The target is the curli assembly protein CsgC from Hymenobacter psychrotolerans.

Target sequence: MALKLFLGLIMASLFQGVPKAQLPCQASIIFQQPEAGQLSVQAQCQNNTAAEFRIRYDMVQEKQGPSGSTSNRQSGWATVGAGQRKILSSIRLSMQPADAYSVQLRIFDQQGQLVAQDSLVRPAR

Starting minibinder sequence: SELKRRLREVVEADDPDRELEAYFLYAQLLRRSGRPEEDAEALESWEEIKRAAMELLAELEAEAQ

The predicted pose of the binder on its target:
């Protein structure tokens, strides 16, 4: 009885929120248009700690509309140096203002814990 | 911040062919600044995005003073 309650209290404390600015890394999705009708989308990790770490990332994006439909998943491992900002992956896709689009980037530590994410949605026009 | 700098650059270039870049930067800046990013979803043209972005940038500059 008492041991189970003690473990439950520890688990609850571990899930108390940490302000976003204090997370060990920050996930960012970088958008650029190198030319009309094309969109460059990059996954980025910023290591906010004083130690190098290894992460696994997963980026899923979907586009639907007049320029066609695409669904892409990019994933892999990366080592990010202390304080480093690193581009994890990059894709260029055809895209028009009328297209619907969504993207989600997730970053996991070596224990499989989600440590950062970013996402964005653009509804159809 | 980097999002503010990039959004200002895109808007000041006044190039409608970069509409999507401006849209995504605006939506990201809304979220980063604690505003509802759903406000971007109603914007349907370059002119709407440019006006909204200029207003947001002006608001953020005023808050930094």
């Amino acid at each position: 009885m008492a041991l189970k309650l003690f473990l439950g209290l520890i688990m609850a404390s571990l899930f108390q929120g940490v302000p976003k600015a204090q997370l060990p890394c920050q996930a960012s999705i970088i958008f650029q248009q190198p030319e009309a009708g094309q969109l460059s989308v990059q996954a980025q990790c910023q290591n906010n700690t004083a130690a190098e770490f290894r992460i696994r990332y997963d980026m899923v994006q979907e586009k639907q509309g007049p320029s066609g439909s695409t669904s892409n998943r990019q994933s892999g491992w990366a080592t990010v140096g202390a304080g480093q900002r690193k581009i994890l992956s990059s894709i260029r896709l055809s895209m028009q203002p009328a297209d619907a689009y969504s993207v989600q980037l997730r970053i996991f530590d070596q224990q499989g814990q989600l440590v950062a994410q970013d996402s964005l949605v653009r509804p159809a026009r | 911040s980097e999002l503010k700098r990039r959004l200002r650059e895109v808007v000041e270039a006044d190039d409608p062919d970069r509409e999507l870049e401006a849209y995504f930067l605006y939506a990201q800046l809304l979220r980063r600044s604690g505003r509802p990013e759903e406000d971007a979803e109603a914007l349907e043209s370059w002119e709407e995005i440019k006006r909204a972005a200029m207003e947001l940038l002006a608001e953020l500059e005023a808050e930094a003073q």

All structures and binding effects here are computed, and would need experiments to confirm them.

The first variant gives the binder phenylalanine in place of Leu20, leucine in place of Phe24 and arginine in place of Glu41. In helix 2, Leu20 touches the target's Gln33, Met95, Gln96 and Arg122, while Phe24 nestles among target residues Phe31, Leu39, Met95, Tyr101, Leu120 and Arg122. Glu41, in helix 3, meets the target's Pro123. Computed binding goes down sharply. Arg41 keeps that proline contact, but Phe20 shifts toward the target's Asp99 and Tyr101 and loses the backbone hydrogen bond to Gln33. Leu24 reaches only target residues Phe31, Leu39 and Leu120, so the ring probably fits better at position 24 than at 20.

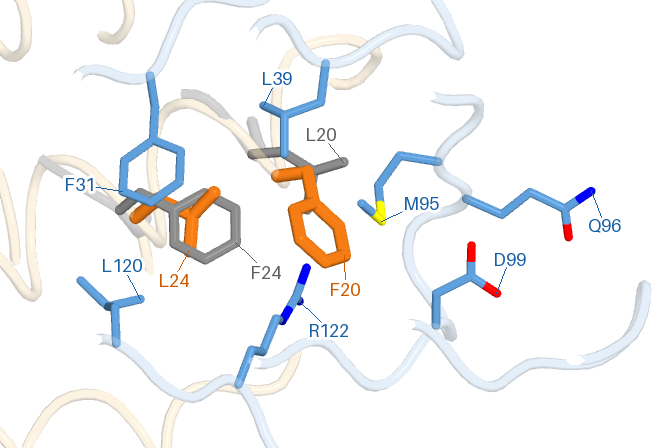
Phenylalanine in place of Leu20 and leucine in place of Phe24 near target Phe31, Met95 and Arg122, with old side chains gray, new ones orange and target residues blue. Throughout, dashed lines are the polar contacts of just the one model drawn; a bond that most other predictions lack is treated as absent in the text.

Next come proline in place of Arg6, which hydrogen-bonds from helix 1 to the backbone of the target's Phe31, and tryptophan in place of Phe24, in its largely hydrophobic pocket. This variant is predicted to bind far worse than the start, and cannot be placed reliably on the target. Proline may disrupt the helix, and tryptophan may be too bulky for the pocket.

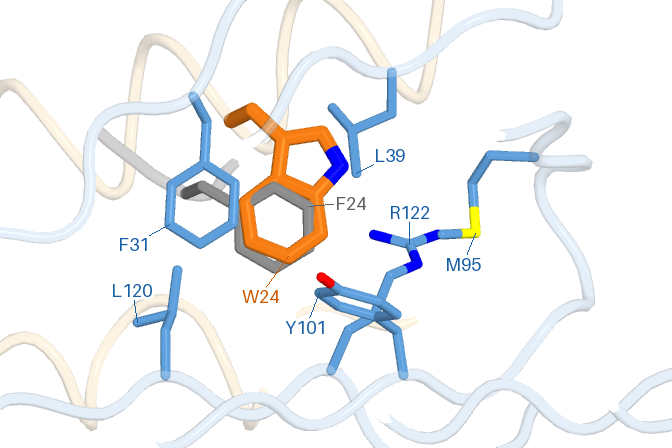
Tryptophan in place of Phe24, among target Phe31, Leu39, Tyr101 and Leu120.

Another variant has lysine in place of Arg18, leucine in place of Arg31 and lysine in place of Glu44. Loop residue Arg18 grazes the target's Gln33, and Glu44, in another loop, rests on target Arg125 with a backbone hydrogen bond. Arg31, in helix 2, forms a salt bridge with the target's Asp118 and bonds to its Ser119 backbone. Predicted binding is improved, and all three replacements carry forward in the best design so far.

Lys18 now lies against the target's Gln33 and hydrogen-bonds to its backbone. Leu31 only brushes target Ser119 and Leu120, Lys44 touches target Arg125 without the hydrogen bond, and the binder's Glu19 trades a salt bridge with target Arg122 for one with Arg125. The closer hold on Gln33 may outweigh the losses, though no single replacement can be credited.

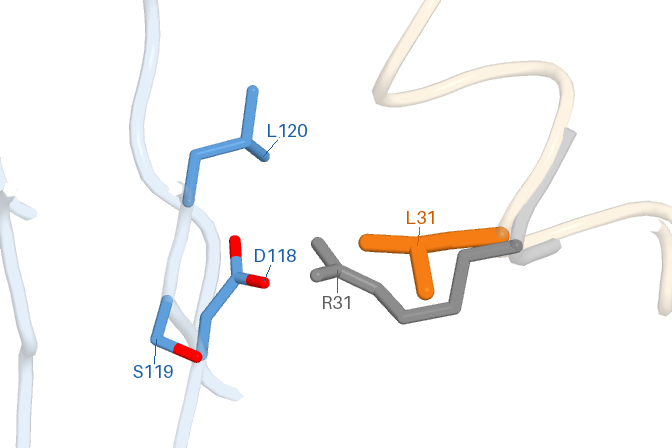
Leucine in place of Arg31, beside target Asp118, Ser119 and Leu120.

On that background come glycine in place of Asp14, phenylalanine in place of Glu19 and isoleucine in place of Leu20. Loop residue Asp14 has no lasting target contact, Glu19 meets the target's Pro97 and Arg125, and Leu20 its Gln33, Met95 and Gln96. The modelled interaction gets much weaker, with no dependable binding position. Removing a salt bridge, loosening the loop and putting a beta-branched residue in the helix could each contribute.

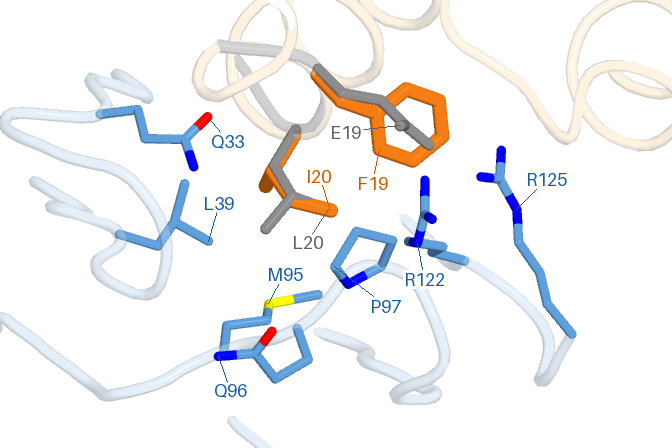
Isoleucine in place of Leu20 and phenylalanine in place of Glu19, overlaid on the earlier pose near target Met95, Pro97 and Arg125.

Tyrosine in place of Leu20 is tried with aspartate in place of Glu21 and isoleucine in place of Leu31. Leu20 and Glu21 both bond through their backbones to the target's Gln33. Glu21 also touches target Gln32 and reaches the Gln33 backbone with its side chain, whereas Leu31 hardly engages. Predicted binding is greatly reduced, and the complex is poorly defined. Tyrosine may crowd its site, and aspartate may be too short for glutamate's hydrogen bond.

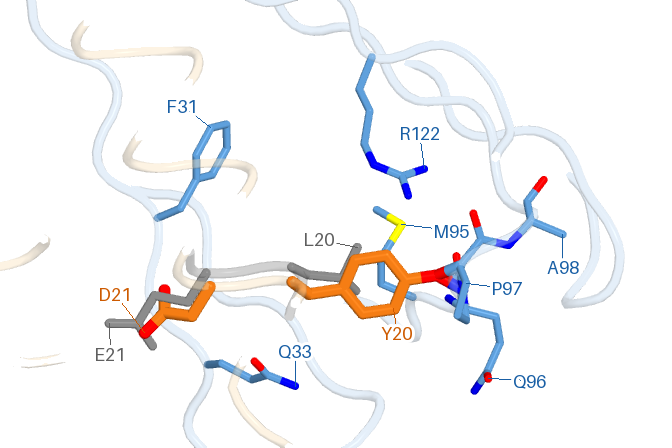
Tyrosine in place of Leu20 and aspartate in place of Glu21, near target Gln33, Met95 and Gln96.

The next variant uses glycine in place of Asp17, methionine in place of Leu25 and tyrosine in place of Ile49. Loop residue Asp17 touches the target's Ala36 and makes a backbone hydrogen bond to its Gln33. Leu25 skims target Phe31, and Ile49, in helix 4, has no consistent target contact. Computed binding goes down steeply. No reliable contacts emerge to explain it, but a floppier loop or disturbed packing within the binder is plausible.

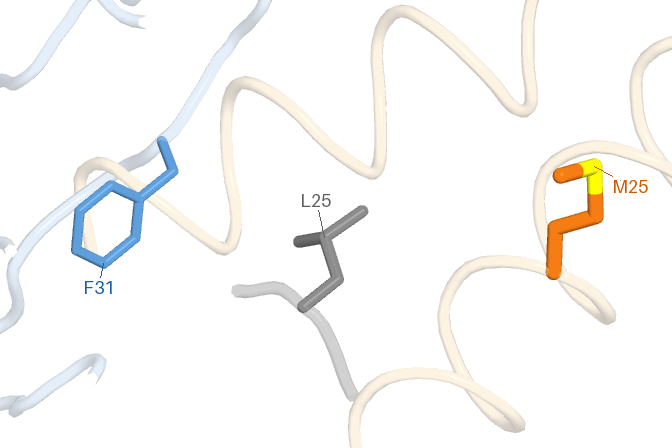
Methionine in place of Leu25, overlaid on the earlier pose beside target Phe31.

Glutamine goes in place of both Tyr23, which leans on the target's Arg122, and Phe24, which occupies the neighbouring pocket. The result is predicted to bind much worse, with no clear docking arrangement. A polar amide is probably a poor substitute for an aromatic ring against this greasy surface.

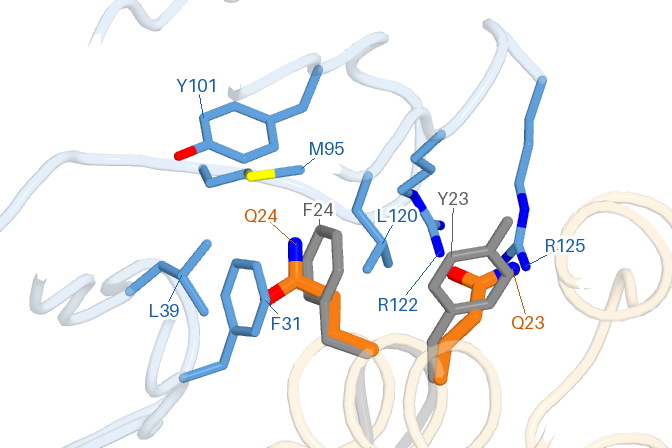
Glutamine in place of Tyr23 and Phe24, overlaid on the earlier pose near target Phe31, Leu120 and Arg122.

Glutamate in place of Asp17 and isoleucine in place of Leu20 alter two partners of the target's Gln33. With them comes methionine in place of Gln28, a helix 2 residue that touches target Phe31 and hydrogen-bonds to the backbone of target Ile29. The modelled interaction gets far weaker. Ile20 keeps leucine's contacts, but Glu17 leaves target Ala36, and Met28 gains target Leu120 while giving up the hydrogen bond. The binder's Lys18 and Glu19 also lose their packing against target Gln33 and Pro97, so several small losses may add up.

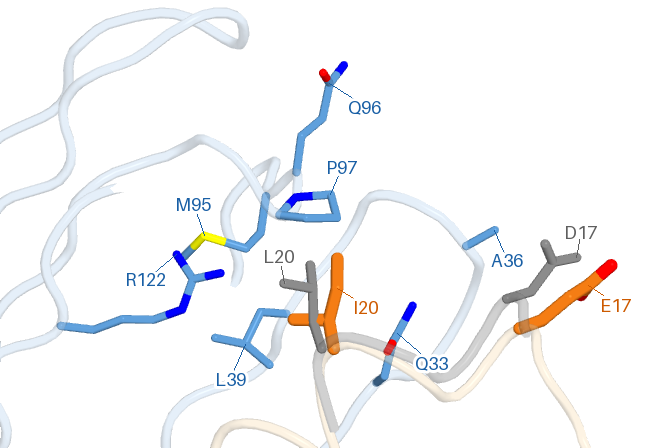
Isoleucine in place of Leu20 and glutamate in place of Asp17, near target Gln33, Ala36 and Met95.

Aspartate is then put in place of both Lys18 and Glu21, whose side chains each hydrogen-bond to the backbone of the target's Gln33. Predicted binding is heavily reduced, and the binder's placement becomes uncertain. Aspartate probably lacks the reach at either position, and it cannot donate a hydrogen bond as lysine does.

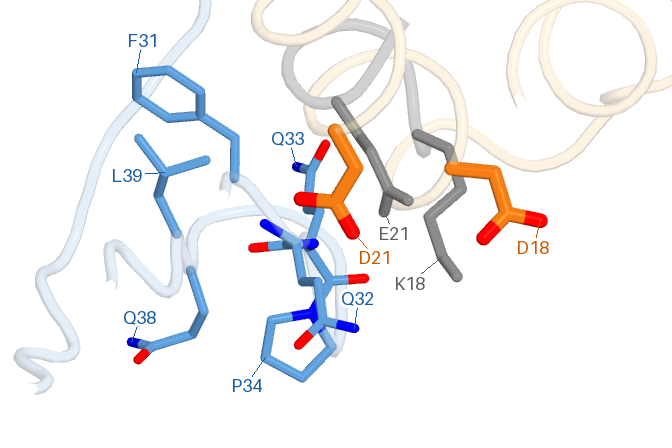
Aspartate in place of Lys18 and Glu21, overlaid on the earlier pose near target Gln32, Gln33 and Pro34.

A further variant combines glutamate in place of Asp17, arginine in place of Glu21 and arginine in place of Lys44. Asp17 and Glu21 hold the target's Gln33, while Lys44 touches its Arg125. Computed binding goes down a long way, leaving no trustworthy complex. One suspect is Arg21, which reverses the charge and cannot accept a side-chain hydrogen bond as glutamate can.

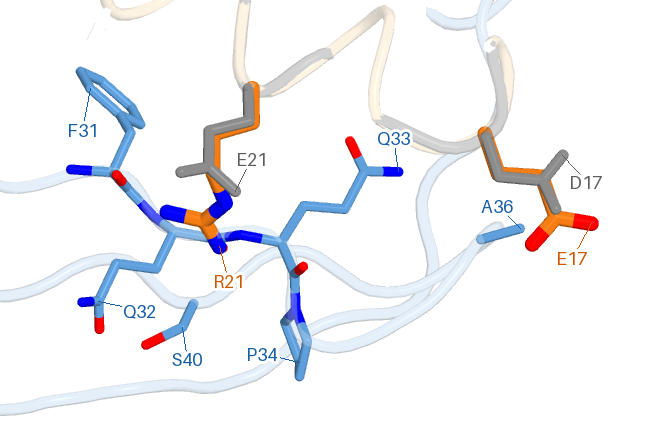
Arginine in place of Glu21 and glutamate in place of Asp17, overlaid on the earlier pose near target Gln32, Gln33 and Ala36.

Aspartate in place of Glu21 is also tried with alanine in place of Leu25 and glutamine in place of Glu41. On the target, Glu21 meets Gln32 and Gln33, Leu25 grazes Phe31, and Glu41 touches Pro123. This combination is predicted to bind far worse and finds no settled position. The shared Asp21 suggests that side-chain length matters there, although it never appears alone.

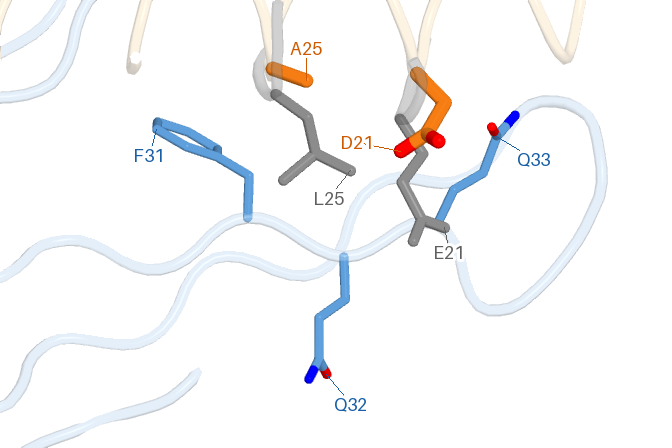
Aspartate in place of Glu21 and alanine in place of Leu25, beside target Phe31, Gln32 and Gln33.

Three neighbours change together, with leucine in place of Lys18, arginine in place of Glu19 and valine in place of Leu20. The original stretch contacts the target's Gln33, Met95, Gln96, Pro97 and Arg125. The modelled interaction becomes much weaker, and its geometry is unclear. Leu18 cannot make lysine's hydrogen bond, Arg19 may repel target Arg125, and Val20 may underfill its site.

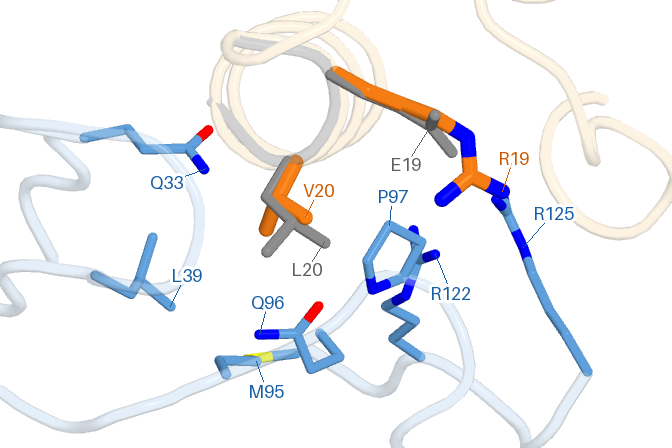
Valine in place of Leu20 and arginine in place of Glu19, overlaid on the earlier pose near target Met95, Pro97 and Arg125.

Histidine in place of Leu20, which lies against the target's Met95 and Gln96, is paired with tyrosine in place of Gln28, which bonds to its Ile29 backbone. Predicted binding is strongly reduced, without a convincing bound arrangement. Rigid rings may reproduce neither leucine's nonpolar fit nor glutamine's hydrogen-bond geometry.

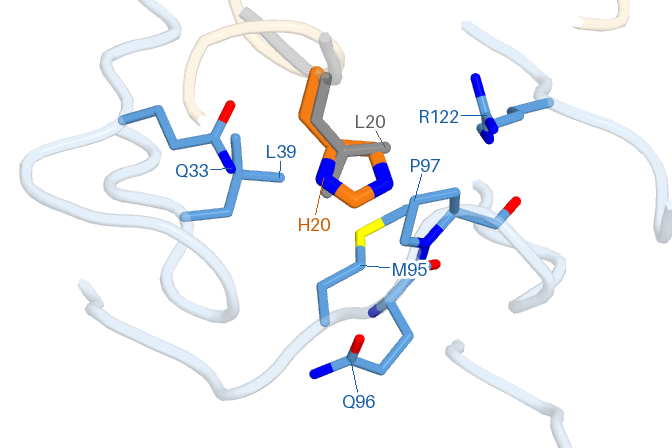
Histidine in place of Leu20, overlaid on the earlier pose near target Gln33, Met95 and Gln96.

Next are valine in place of Leu20, glycine in place of Tyr23 and aspartate in place of Glu41, whose target contacts include Met95, Arg122 and Pro123 respectively. Computed binding goes down markedly, and no reliable docking emerges. Each replacement trims a contacting side chain, and glycine may also destabilize helix 2.

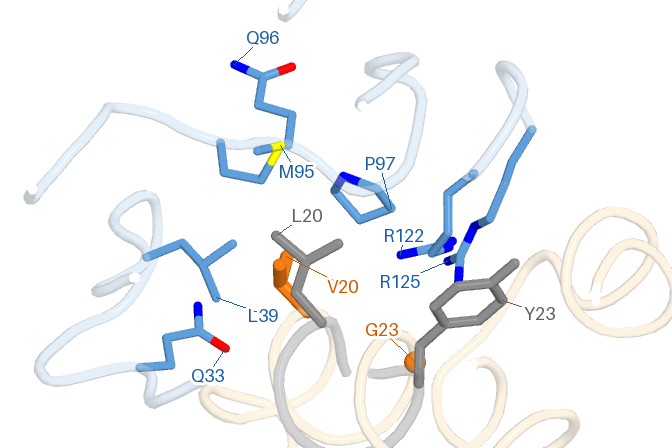
Valine in place of Leu20 and glycine in place of Tyr23, near target Met95, Pro97 and Arg122.

Another variant carries phenylalanine in place of Asp17, threonine in place of Leu20 and glutamine in place of Glu41. The old residues touch the target's Gln33, Ala36, Met95, Gln96 and Pro123. It is predicted to bind worse. Phe17 and Gln41 preserve the earlier contacts. Thr20 gains target Leu39 and a hydrogen bond to target Arg122, but no longer packs against Gln33 or Gln96, and the binder's Phe24 loses target Met95. The new polar bond apparently does not repay the lost packing.

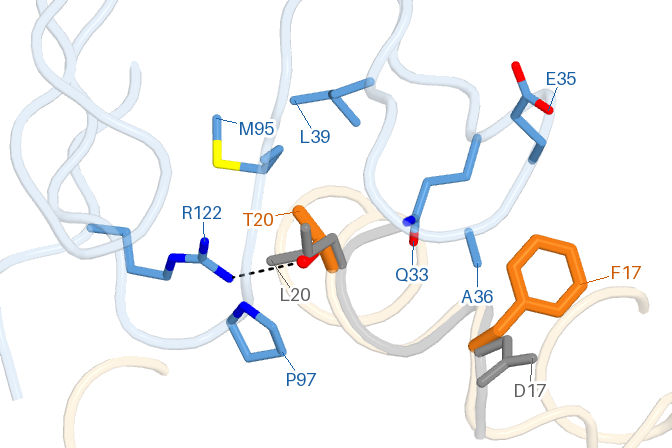
Threonine in place of Leu20 and phenylalanine in place of Asp17, near target Gln33, Ala36 and Arg122.

Leucine in place of Glu19, the salt-bridge partner of the target's Arg125, comes with valine in place of Phe24, the pocket residue. The modelled interaction gets far weaker, and the binder has no well-defined seat. Leucine cannot pair with the charge, and valine is probably too small to span the pocket.

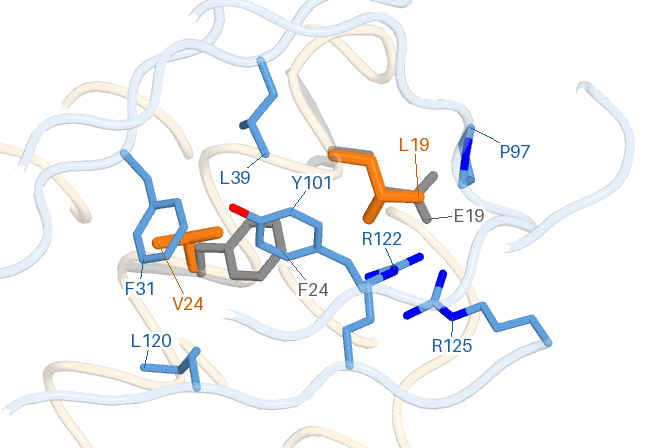
Valine in place of Phe24 and leucine in place of Glu19, overlaid on the earlier pose near target Phe31, Tyr101 and Arg125.

Alanine in place of Lys18 and histidine in place of Leu20 change contacts of the target's Gln33, while methionine in place of Phe24 changes the pocket residue. Predicted binding is greatly reduced, with no dependable structure for the complex. Flexible methionine may not substitute for a flat ring, though the other replacements could equally be responsible.

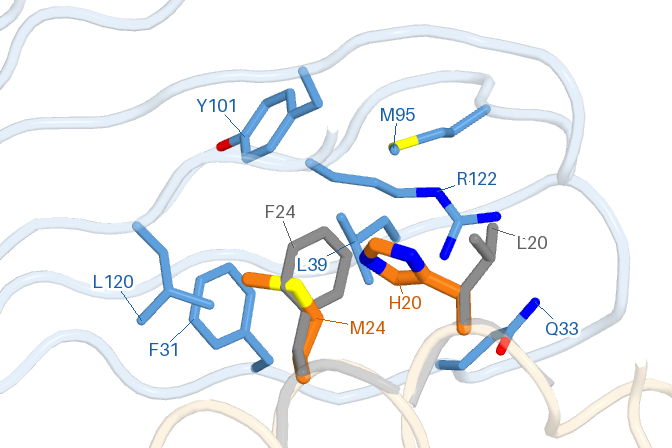
Methionine in place of Phe24 and histidine in place of Leu20, overlaid on the earlier pose near target Phe31, Gln33 and Met95.

Tyrosine in place of Lys18 is combined with leucine in place of Glu37. Lys18 touches and hydrogen-bonds to the target's Gln33, while Glu37, in helix 3, has no persistent target contact. Computed binding goes up, and both replacements are kept. Tyr18 gives up the hydrogen bond but lies against target Gln33 and Glu35, and Leu37 lightly brushes target Leu120 and Val121. Broader coverage of the target loop may help, as may a nonpolar side chain near that strand, but their effects cannot be separated.

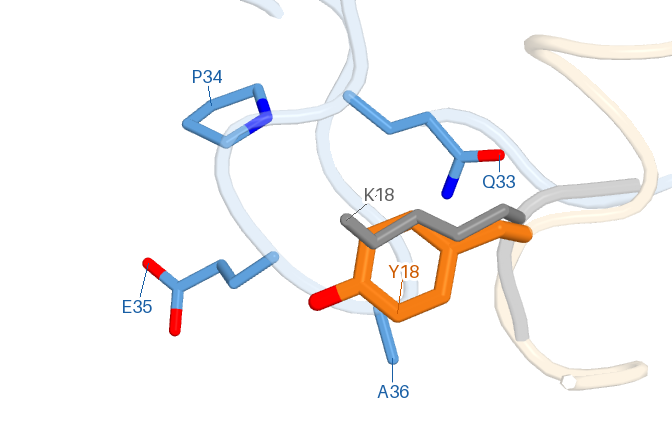
Tyrosine in place of Lys18, beside target Gln33, Pro34, Glu35 and Ala36.

This is the best design overall. It differs from the start by Tyr18, Leu31, Leu37 and Lys44, and is predicted to bind far better, with a confidently modelled interface.

Final sequence: SELKRRLREVVEADDPDYELEAYFLYAQLLLRSGRPLEDAEALKSWEEIKRAAMELLAELEAEAQ

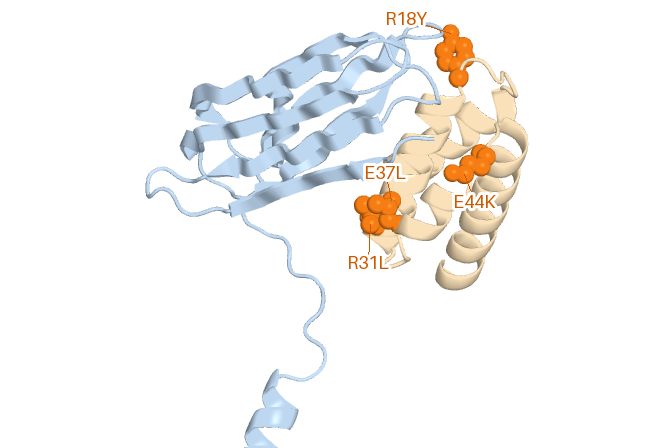
The whole final complex, with the target pale blue, the binder pale orange and side chains that differ from the start as orange spheres.

The predictions favor a binder anchored by helix 2. Phenylalanine at position 24 fills the target pocket around Phe31, Leu39, Met95, Tyr101 and Leu120, leucine at 20 fits against the target's Met95 and Gln96, and glutamate at 21 reaches its Gln33 backbone. The binder's Asp17, Glu19, Tyr23 and Gln28 support these through target Gln33, Arg125, Arg122 and Ile29 respectively.

There is more freedom at the rim, where the favored combination is tyrosine at binder position 18, leucine at 31 and 37, and lysine at 44. The salt bridge from the binder's Arg31 appears dispensable, and in the final model its Arg32 pairs with target Asp118 instead. The predictions argue against changing the size, shape or polarity of the binder's Leu20 or Phe24, shortening Glu21 or reversing its charge, and putting glycine or proline into the contacting helices. Since every variant combines replacements, these preferences are inferred from the overall pattern.